Substitutions in a minibinder against an SsgA family regulator

The target is an SsgA family sporulation and cell division regulator from Actinomycetota.

Target sequence: MLRKTPGPRGFPTEVAHTLDGAILRVPLGSGDELVGWLSIEYSREDPLLVSIAVRAPSRAIVLERTMLRMDLRNALNISIRYQNMTVEPGGARGFTSFQFEERLVIITTLVPSDVIARFLRATDDVVPPGQPETEAVSSMLQDLLQDSGA

Starting binder sequence: MSRVVLHFVLVDPDKEYPEDVEELSEEEKEELVKELGLEEYVKEGWTVVAITPYEKDGKVIGLYVTLIKP

In silico complex, binder last:
């Protein structure tokens, strides 16, 4: 289901809900708009990270961000802020809010929190939670201590 | 390499969709995903592990599909 494009000149920050997909106000020249939705991907090759994308119906990526899987899990309960992305419990109970800043546009989309939880459980079957995060922290601390002991 | 994808599909709110999608067989889940235009995932070896309805005003307007590729 498509929504009407806001006015024709310039574009202020636009916020859209995900119920019809993420509604993007993208300056595509002639006033075109994109209708998109959020997708998330996890891979054993990058076990600390999840890739988050807003996609068009053609499956083309409109924007993409990366965050720690551990941070996505924590975002079910607290606000997690990155430079160009915030993920946090939404204003509506049972939702998780994703806010993306891209150039002059802020896109906000809501995803039911139980969907995010199910996704995370599926990723846990690929790589158990906690192990990659603990190994990464331990490795960084060991490097820091070795430099200090030099 | 094992991968997990969460994908969202807008659906016709006037059509009936199963409310107990977790009880669907793998064949039934694949048929539903095919009906929703996600057949390329299945052809590429992805397996549907969850389909979660998204409701607004008591109507299912979208489906969240979680897929895994072993």
């Amino acid at each position: 289901m498509l929504r009407k494009t806001p006015g024709p000149r310039g574009f202020p920050t636009e916020v859209a809900h995900t119920l019809d997909g993420a509604i993007l106000r993208v300056p595509l020249g002639s006033g075109d708009e994109l209708v998109g939705w959020l997708s998330i991907e996890y891979s054993r090759e990058d076990p600390l990270l999840v890739s988050i994308a807003v996609r068009a119906p053609s499956r083309a990526i409109v924007l993409e961000r990366t965050m720690l899987r551990m941070d996505l899990r924590n975002a079910l309960n607290i606000s997690i802020r990155y430079q160009n992305m915030t993920v946090e419990p939404g204003g509506a109970r049972g939702f998780t809010s994703f806010q993306f800043e891209e150039r002059l546009v802020i896109i906000t989309t809501l995803v039911p929190s139980d969907v995010i939880a199910r996704f995370l459980r599926a990723t846990d079957d690929v790589v158990p939670p906690g192990q990659p995060e603990t190994e990464a922290v331990s490795s960084m601390l060991q490097d820091l201590l070795q430099d200090s002991g030099a | 390499m094992s991968r997990v994808v969460l994908h969202f599909v807008l659906v016709d709110p006037d059509k009936e969709y199963p409310e107990d999608v977790e009880e669907l067989s793998e064949e039934e889940k694949e048929e539903l995903v095919k009906e929703l235009g996600l057949e390329e995932y299945v052809k590429e070896g992805w397996t549907v592990v969850a389909i979660t309805p998204y409701e607004k005003d008591g109507k299912v307007i979208g489906l969240y599909v979680t897929l895994i590729k072993p």

All structures and binding changes described here are computational predictions, not measurements.

The first trial makes the substitution L6F. Binder Leu6, in the first strand, pairs its backbone with target Ile40 and rests against Ile40, Val115 and Phe119. Think of L6F as a predicted downgrade to binding. The variant cannot be placed reliably on the target, perhaps because a rigid ring fits this hydrophobic site less well than leucine. The starting design remains the parent sequence, the best so far and the basis for comparison.

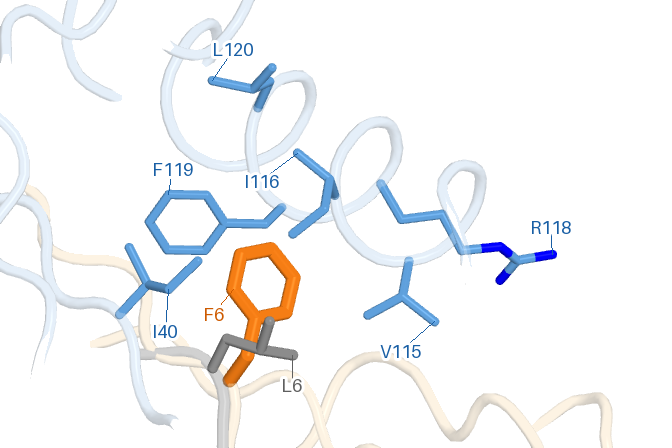
L6F is overlaid on the parent pose near target Ile40, Val115 and Phe119, with the old side chain gray, the new one orange and target residues blue. Dashes in these pictures mark polar contacts in a single prediction; the discussion ignores those that don't recur across predictions.

The next trial is H7Y, at a binder histidine that lies against target Trp37. Predicted binding after H7Y is far better than that of the parent sequence. Tyr7 meets target Ser39 and Arg55 instead, while binder Tyr54 moves from target Pro112 to Ala22. The longer aromatic side chain may reach across the target's strands more effectively. H7Y is carried forward.

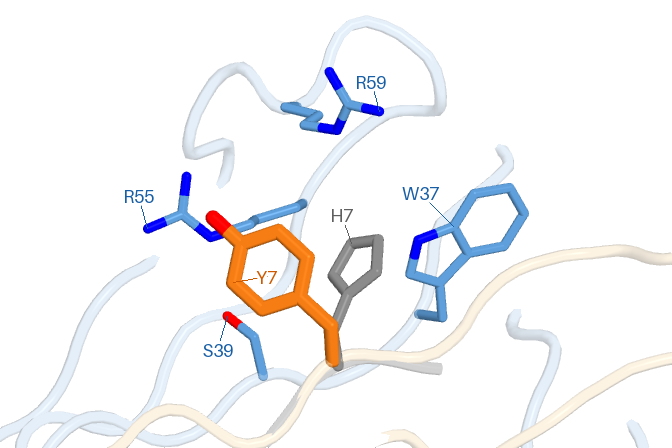
H7Y is shown with target Trp37, Ser39, Arg55 and Arg59.

F8M replaces binder Phe8, which touches target Ala22 and Trp37 and hydrogen-bonds to Trp37 through its backbone. Computed affinity following F8M turns out much lower. Met8 keeps these contacts and adds target Ile23, while binder Leu10 leaves Trp37 for Ile23. A flexible thioether probably replaces the ring poorly against tryptophan and offers no strong polar interaction in return.

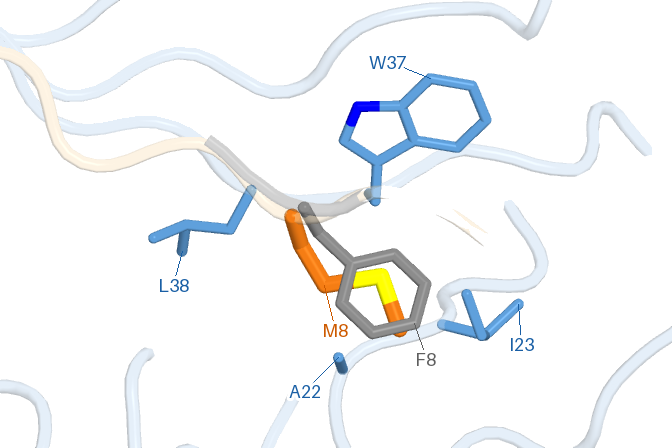
F8M is shown with target Ala22, Ile23, Trp37 and Leu38.

G37Q alters a binder loop glycine whose backbone hydrogen-bonds to target Arg59. When G37Q is modeled, the complex is destabilized. Gln37 only grazes Arg59, although the backbone of binder Ile51 gains a bond to target Arg118. Glycine may permit a loop shape that presents the backbone to Arg59.

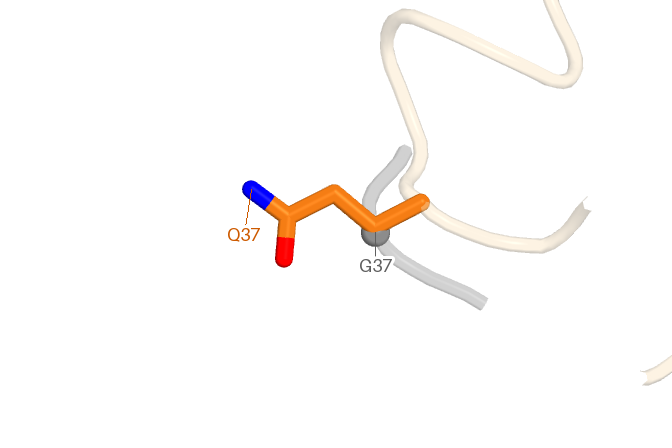
G37Q is shown with no target residue near enough to draw.

V4F enlarges binder Val4, which pairs its backbone with target Tyr42 and sits against the helical residues Phe119, Ala122 and Thr123. Think of V4F as a step down in predicted binding. Phe4 retains all this and adds packing with target Tyr42 and Val126, but binder Ser2 and Ile68 lose touch with Val126. The ring seems to gain its contacts at its neighbors' expense.

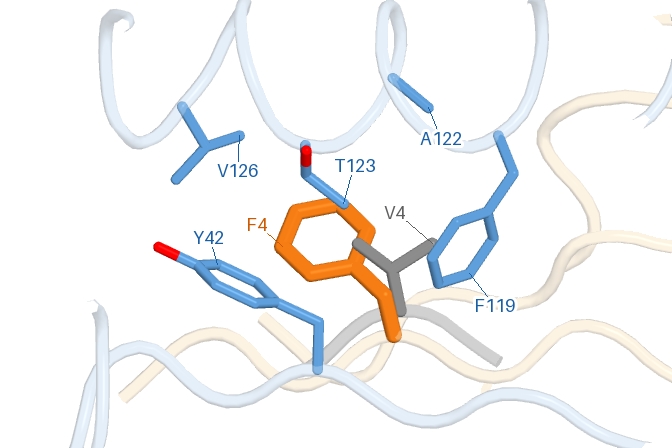
V4F is shown with target Tyr42, Phe119, Ala122, Thr123 and Val126.

The next trial combines V4F, V5E, F8M and L38A. Binder Val4 and Phe8 have the contacts already described, Val5 lies against target Glu41, and binder Leu38 brushes target Arg59. Binding after these substitutions is predicted to be far worse than that of the parent sequence. No dependable bound arrangement emerges. V4F and F8M are each unfavorable alone, and Glu5 may repel target Glu41, but their shares cannot be separated.

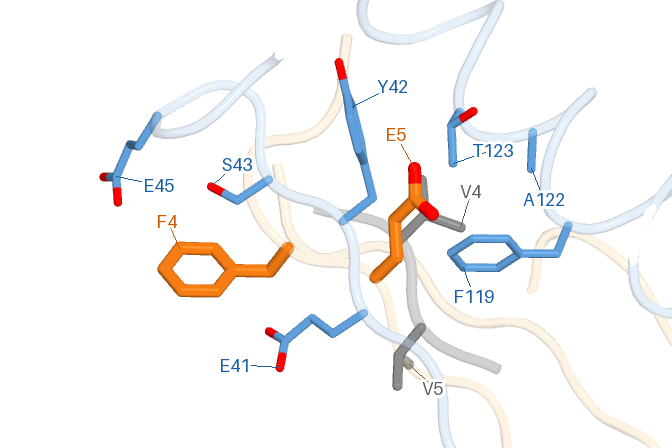
V4F and V5E are overlaid on the parent pose near target Glu41, Tyr42, Phe119 and Thr123.

V5S, Y7H, F8K and Y54H are then tried together. In the parent sequence, Val5 touches target Glu41, Tyr7 touches Ser39 and Arg55, and Phe8 touches Ala22 and Trp37. Binder Tyr54 bonds to the backbone of target Asp20 and lies over Gly21 and Ala22. Predicted affinity following these substitutions turns out higher, and all four are carried forward.

The binder shifts on the target. Its Lys8 pairs backbones with target Leu38 and hydrogen-bonds to Thr109 and the backbone of Leu110. Binder His7 bonds to target Ser39, Ser5 stays against Glu41, and His54 meets Phe95. Binder Val9 and Leu38 now cover target Trp37, while binder Tyr64 and Ile68 lose contact with Ala22 and Val126, respectively. Longer strand pairing and an anchored lysine amino group plausibly help, though no single substitution can be credited.

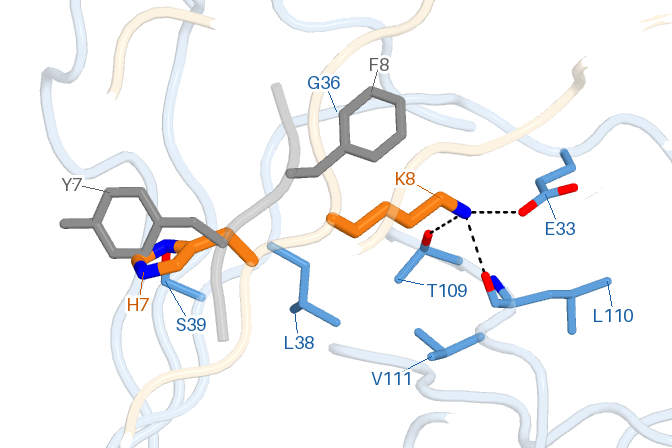
F8K and Y7H are shown with target Leu38, Ser39, Thr109 and Leu110.

H7T replaces the restored binder histidine, which hydrogen-bonds to target Ser39. When H7T is modeled, the complex is strongly destabilized, and the binder's placement becomes uncertain. Threonine can also form hydrogen bonds, but it may lack the reach and flat surface that histidine and tyrosine share.

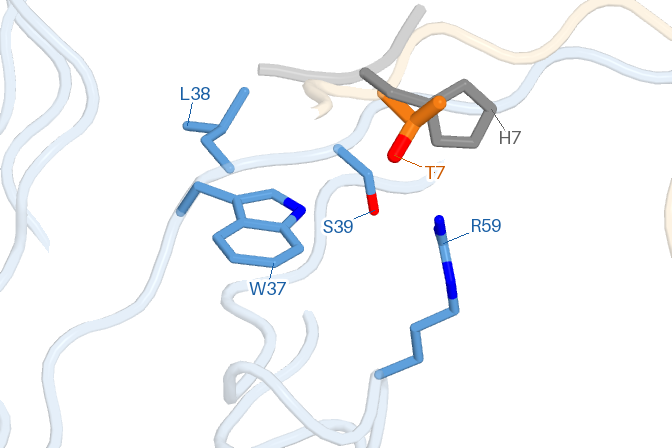
H7T is shown with target Trp37, Leu38, Ser39 and Arg59.

L63F and I68V change two residues in the binder's third strand, neither in consistent contact with the target. Think of the pair as a predicted upgrade to binding. The new residues make no lasting target contact either, so contacts do not explain the gain, and altered packing within the binder is only a possibility. Both substitutions join the parent sequence.

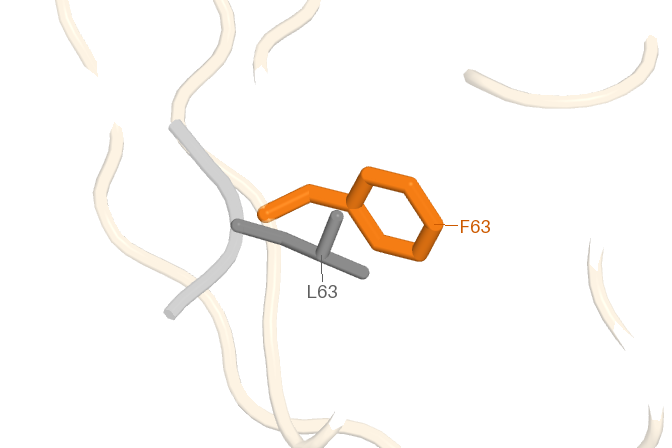
L63F is shown with no target residue near enough to draw.

Another trial combines R3V, S5P, K8N and H54I. Binder Arg3 forms a salt bridge with target Glu41 and touches Ser43. Binder Ser5 also meets Glu41, Lys8 bonds to target Leu38, Thr109 and Leu110, and binder His54 now just skims target Glu33. Modeled binding after these substitutions is much worse than that of the parent sequence, with no credible docking. Possible causes include the lost charge pair, the shorter reach of asparagine and proline's disruption of a strand.

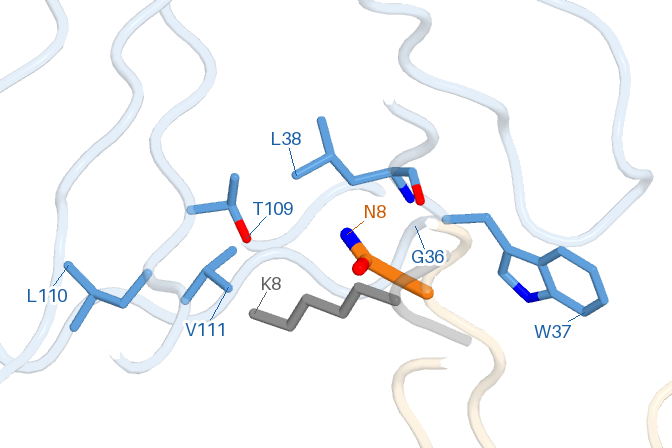
K8N is overlaid on the parent pose near target Leu38, Thr109 and Leu110.

Y64F removes the hydroxyl from binder Tyr64, which rests on target Val111, Pro112 and Val115. Computed affinity following Y64F turns out essentially unchanged. Phe64 covers the same residues, suggesting that the ring does the work on this nonpolar patch. The parent sequence keeps tyrosine.

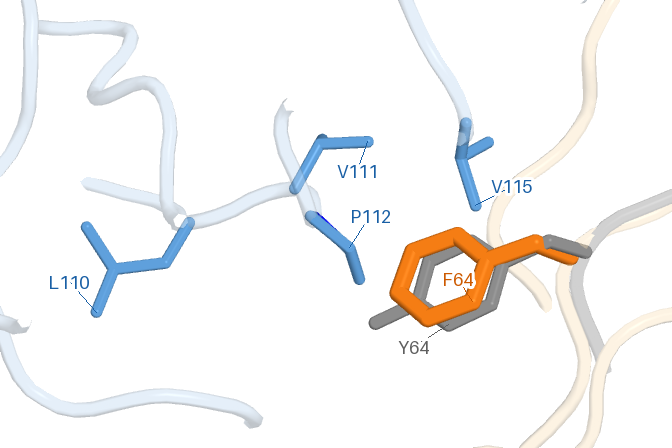
Y64F is shown with target Leu110, Val111, Pro112 and Val115.

Y64V puts a small branched side chain in place of the same tyrosine. When Y64V is modeled, the complex is destabilized. Val64 reaches only target Val115, and new contacts from binder Leu10 to target Ile23 and from binder His54 to target Phe95 do not compensate. Valine appears too short to span the patch that either ring covers.

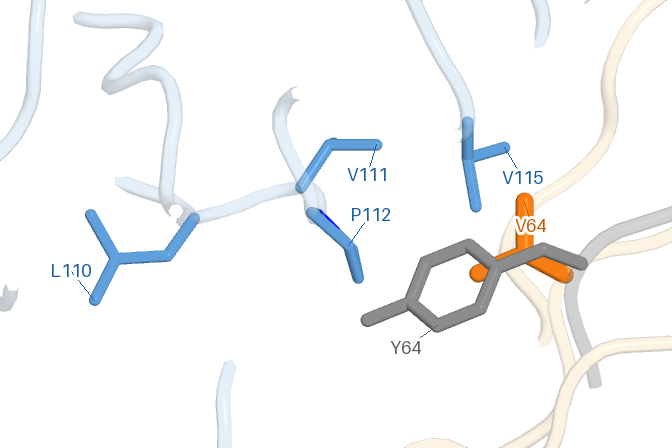
Y64V is shown with target Leu110, Val111, Pro112 and Val115.

R3M and L10R replace binder Arg3, the salt bridge partner of target Glu41, and binder Leu10, which lies against target Gly36. Think of this pair as a large downgrade to predicted binding. The bound geometry is left unresolved. Methionine cannot form the salt bridge, and arginine may be ill suited to leucine's place, so either or both could be responsible.

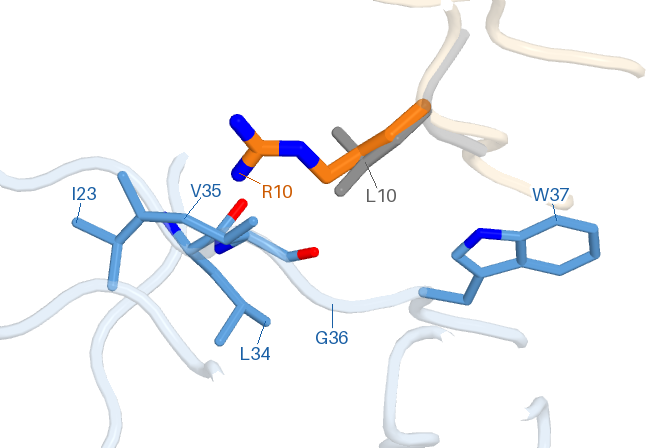
L10R is overlaid on the parent pose near target Ile23, Leu34, Gly36 and Trp37.

S5I changes binder Ser5, which sits against target Glu41. Binding after S5I is expected to be far worse than that of the parent sequence. Ile5 touches target Ser39 as well as Glu41, while binder Leu10 loses target Gly36. Since the smaller valine is accommodated in earlier designs, the difficulty may be extra nonpolar bulk beside polar residues in the shifted pose.

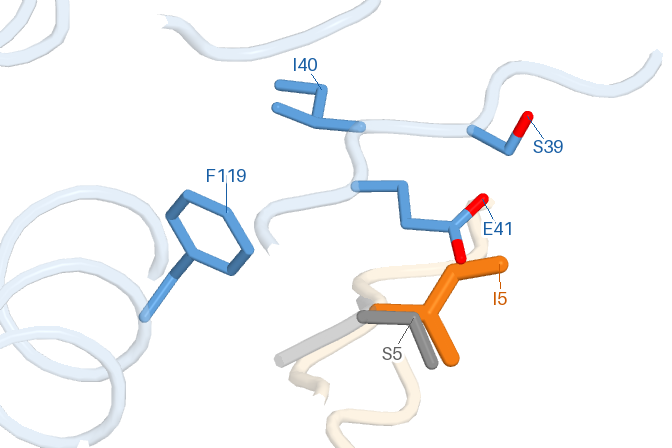
S5I is shown with target Ser39, Ile40, Glu41 and Phe119.

M1I, L6D, V9L and Y64E come together in the next trial. Binder Met1 has marginal contact with target Arg44, and Val9 rests on Trp37. Binder Leu6 and Tyr64 cover the hydrophobic surface around target Val115. Predicted affinity following these substitutions turns out far lower, and no trustworthy complex is found. Placing two carboxylates on a nonpolar surface is a likely cost, although neither is tested alone.

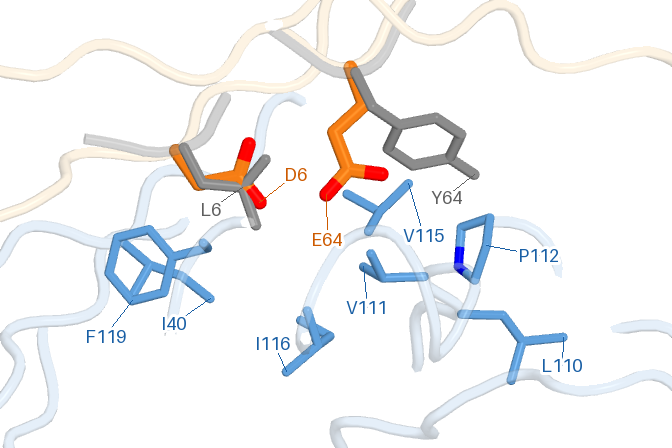
L6D and Y64E are overlaid on the parent pose near target Ile40, Val111, Pro112, Val115 and Phe119.

A further trial combines M1V, K8F, G37Q and T52V. Binder Met1 grazes target Arg44, and Lys8 bonds to target Leu38, Thr109 and Leu110. Binder Gly37 bonds to target Arg59, and Thr52 touches Val115. When these substitutions are modeled, the complex is greatly destabilized.

Binder Phe8 returns to target Ala22 and Trp37 and touches Ile23, but the bonds made by Lys8 and Gly37 are gone, as are the contacts of binder Val9 with Trp37 and Leu10 with Gly36. Gains elsewhere, including binder Val1 against target Glu45 and Val52 against Arg118, do not make up the difference. The lost hydrogen bonds may matter most, though the trial does not isolate them.

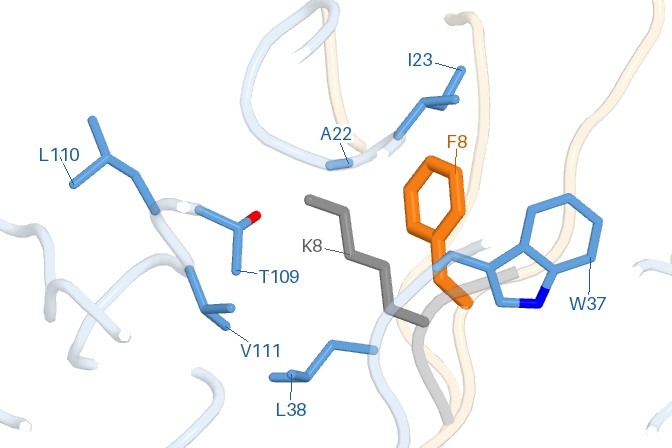
K8F is shown with target Ala22, Ile23, Trp37, Leu38, Thr109 and Leu110.

The best design overall is the parent sequence established by L63F and I68V. It also carries V5S, F8K and Y54H, with position 7 back to histidine, and is predicted to bind far better than the starting design, with a confidently modeled interface.

Final binder sequence: MSRVSLHKVLVDPDKEYPEDVEELSEEEKEELVKELGLEEYVKEGWTVVAITPHEKDGKVIGFYVTLVKP

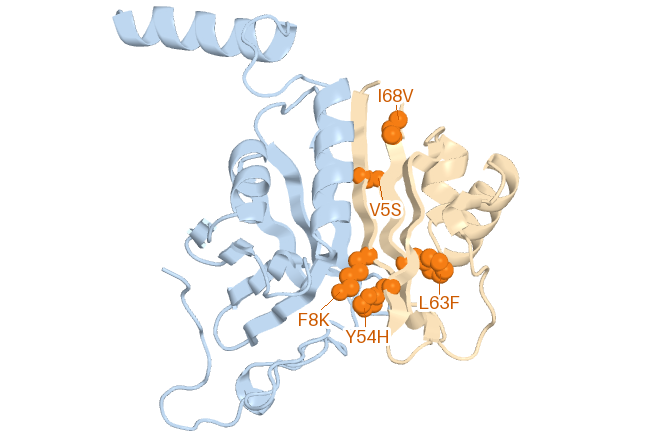
The whole final complex is shown with the target pale blue, the binder pale orange and side chains that differ from the start as orange spheres.

Against this target, the predictions favor a binder strand that extends the target's sheet, with binder positions 2, 4, 6 and 8 pairing backbones with target Arg44, Tyr42, Ile40 and Leu38. They favor modest aliphatic side chains, Val4 and Leu6, facing the target helix around Phe119, and an aromatic ring at binder position 64 over target Val111, Pro112 and Val115. Near target Glu41, the preferred binder residues are a positive Arg3 and a small Ser5. Binder position 7 suits a ring, tyrosine in the earlier pose or histidine in the later one, although His7 has no steady target contact in the final model. That model also has binder Lys8 bonded to target Thr109 and Leu110, binder Val9 and Leu38 covering target Trp37, and the backbone of binder Gly37 bonded to target Arg59.

The predictions disfavor phenylalanine at binder positions 4 and 6, isoleucine at 5, threonine at 7, methionine at 8, glutamine at 37 and valine at 64. Combined trials also argue, less directly, against removing Arg3 or Lys8 and against acidic residues on the hydrophobic surface. They favor preserving the strand pairing and the fit around it over simply adding contacts.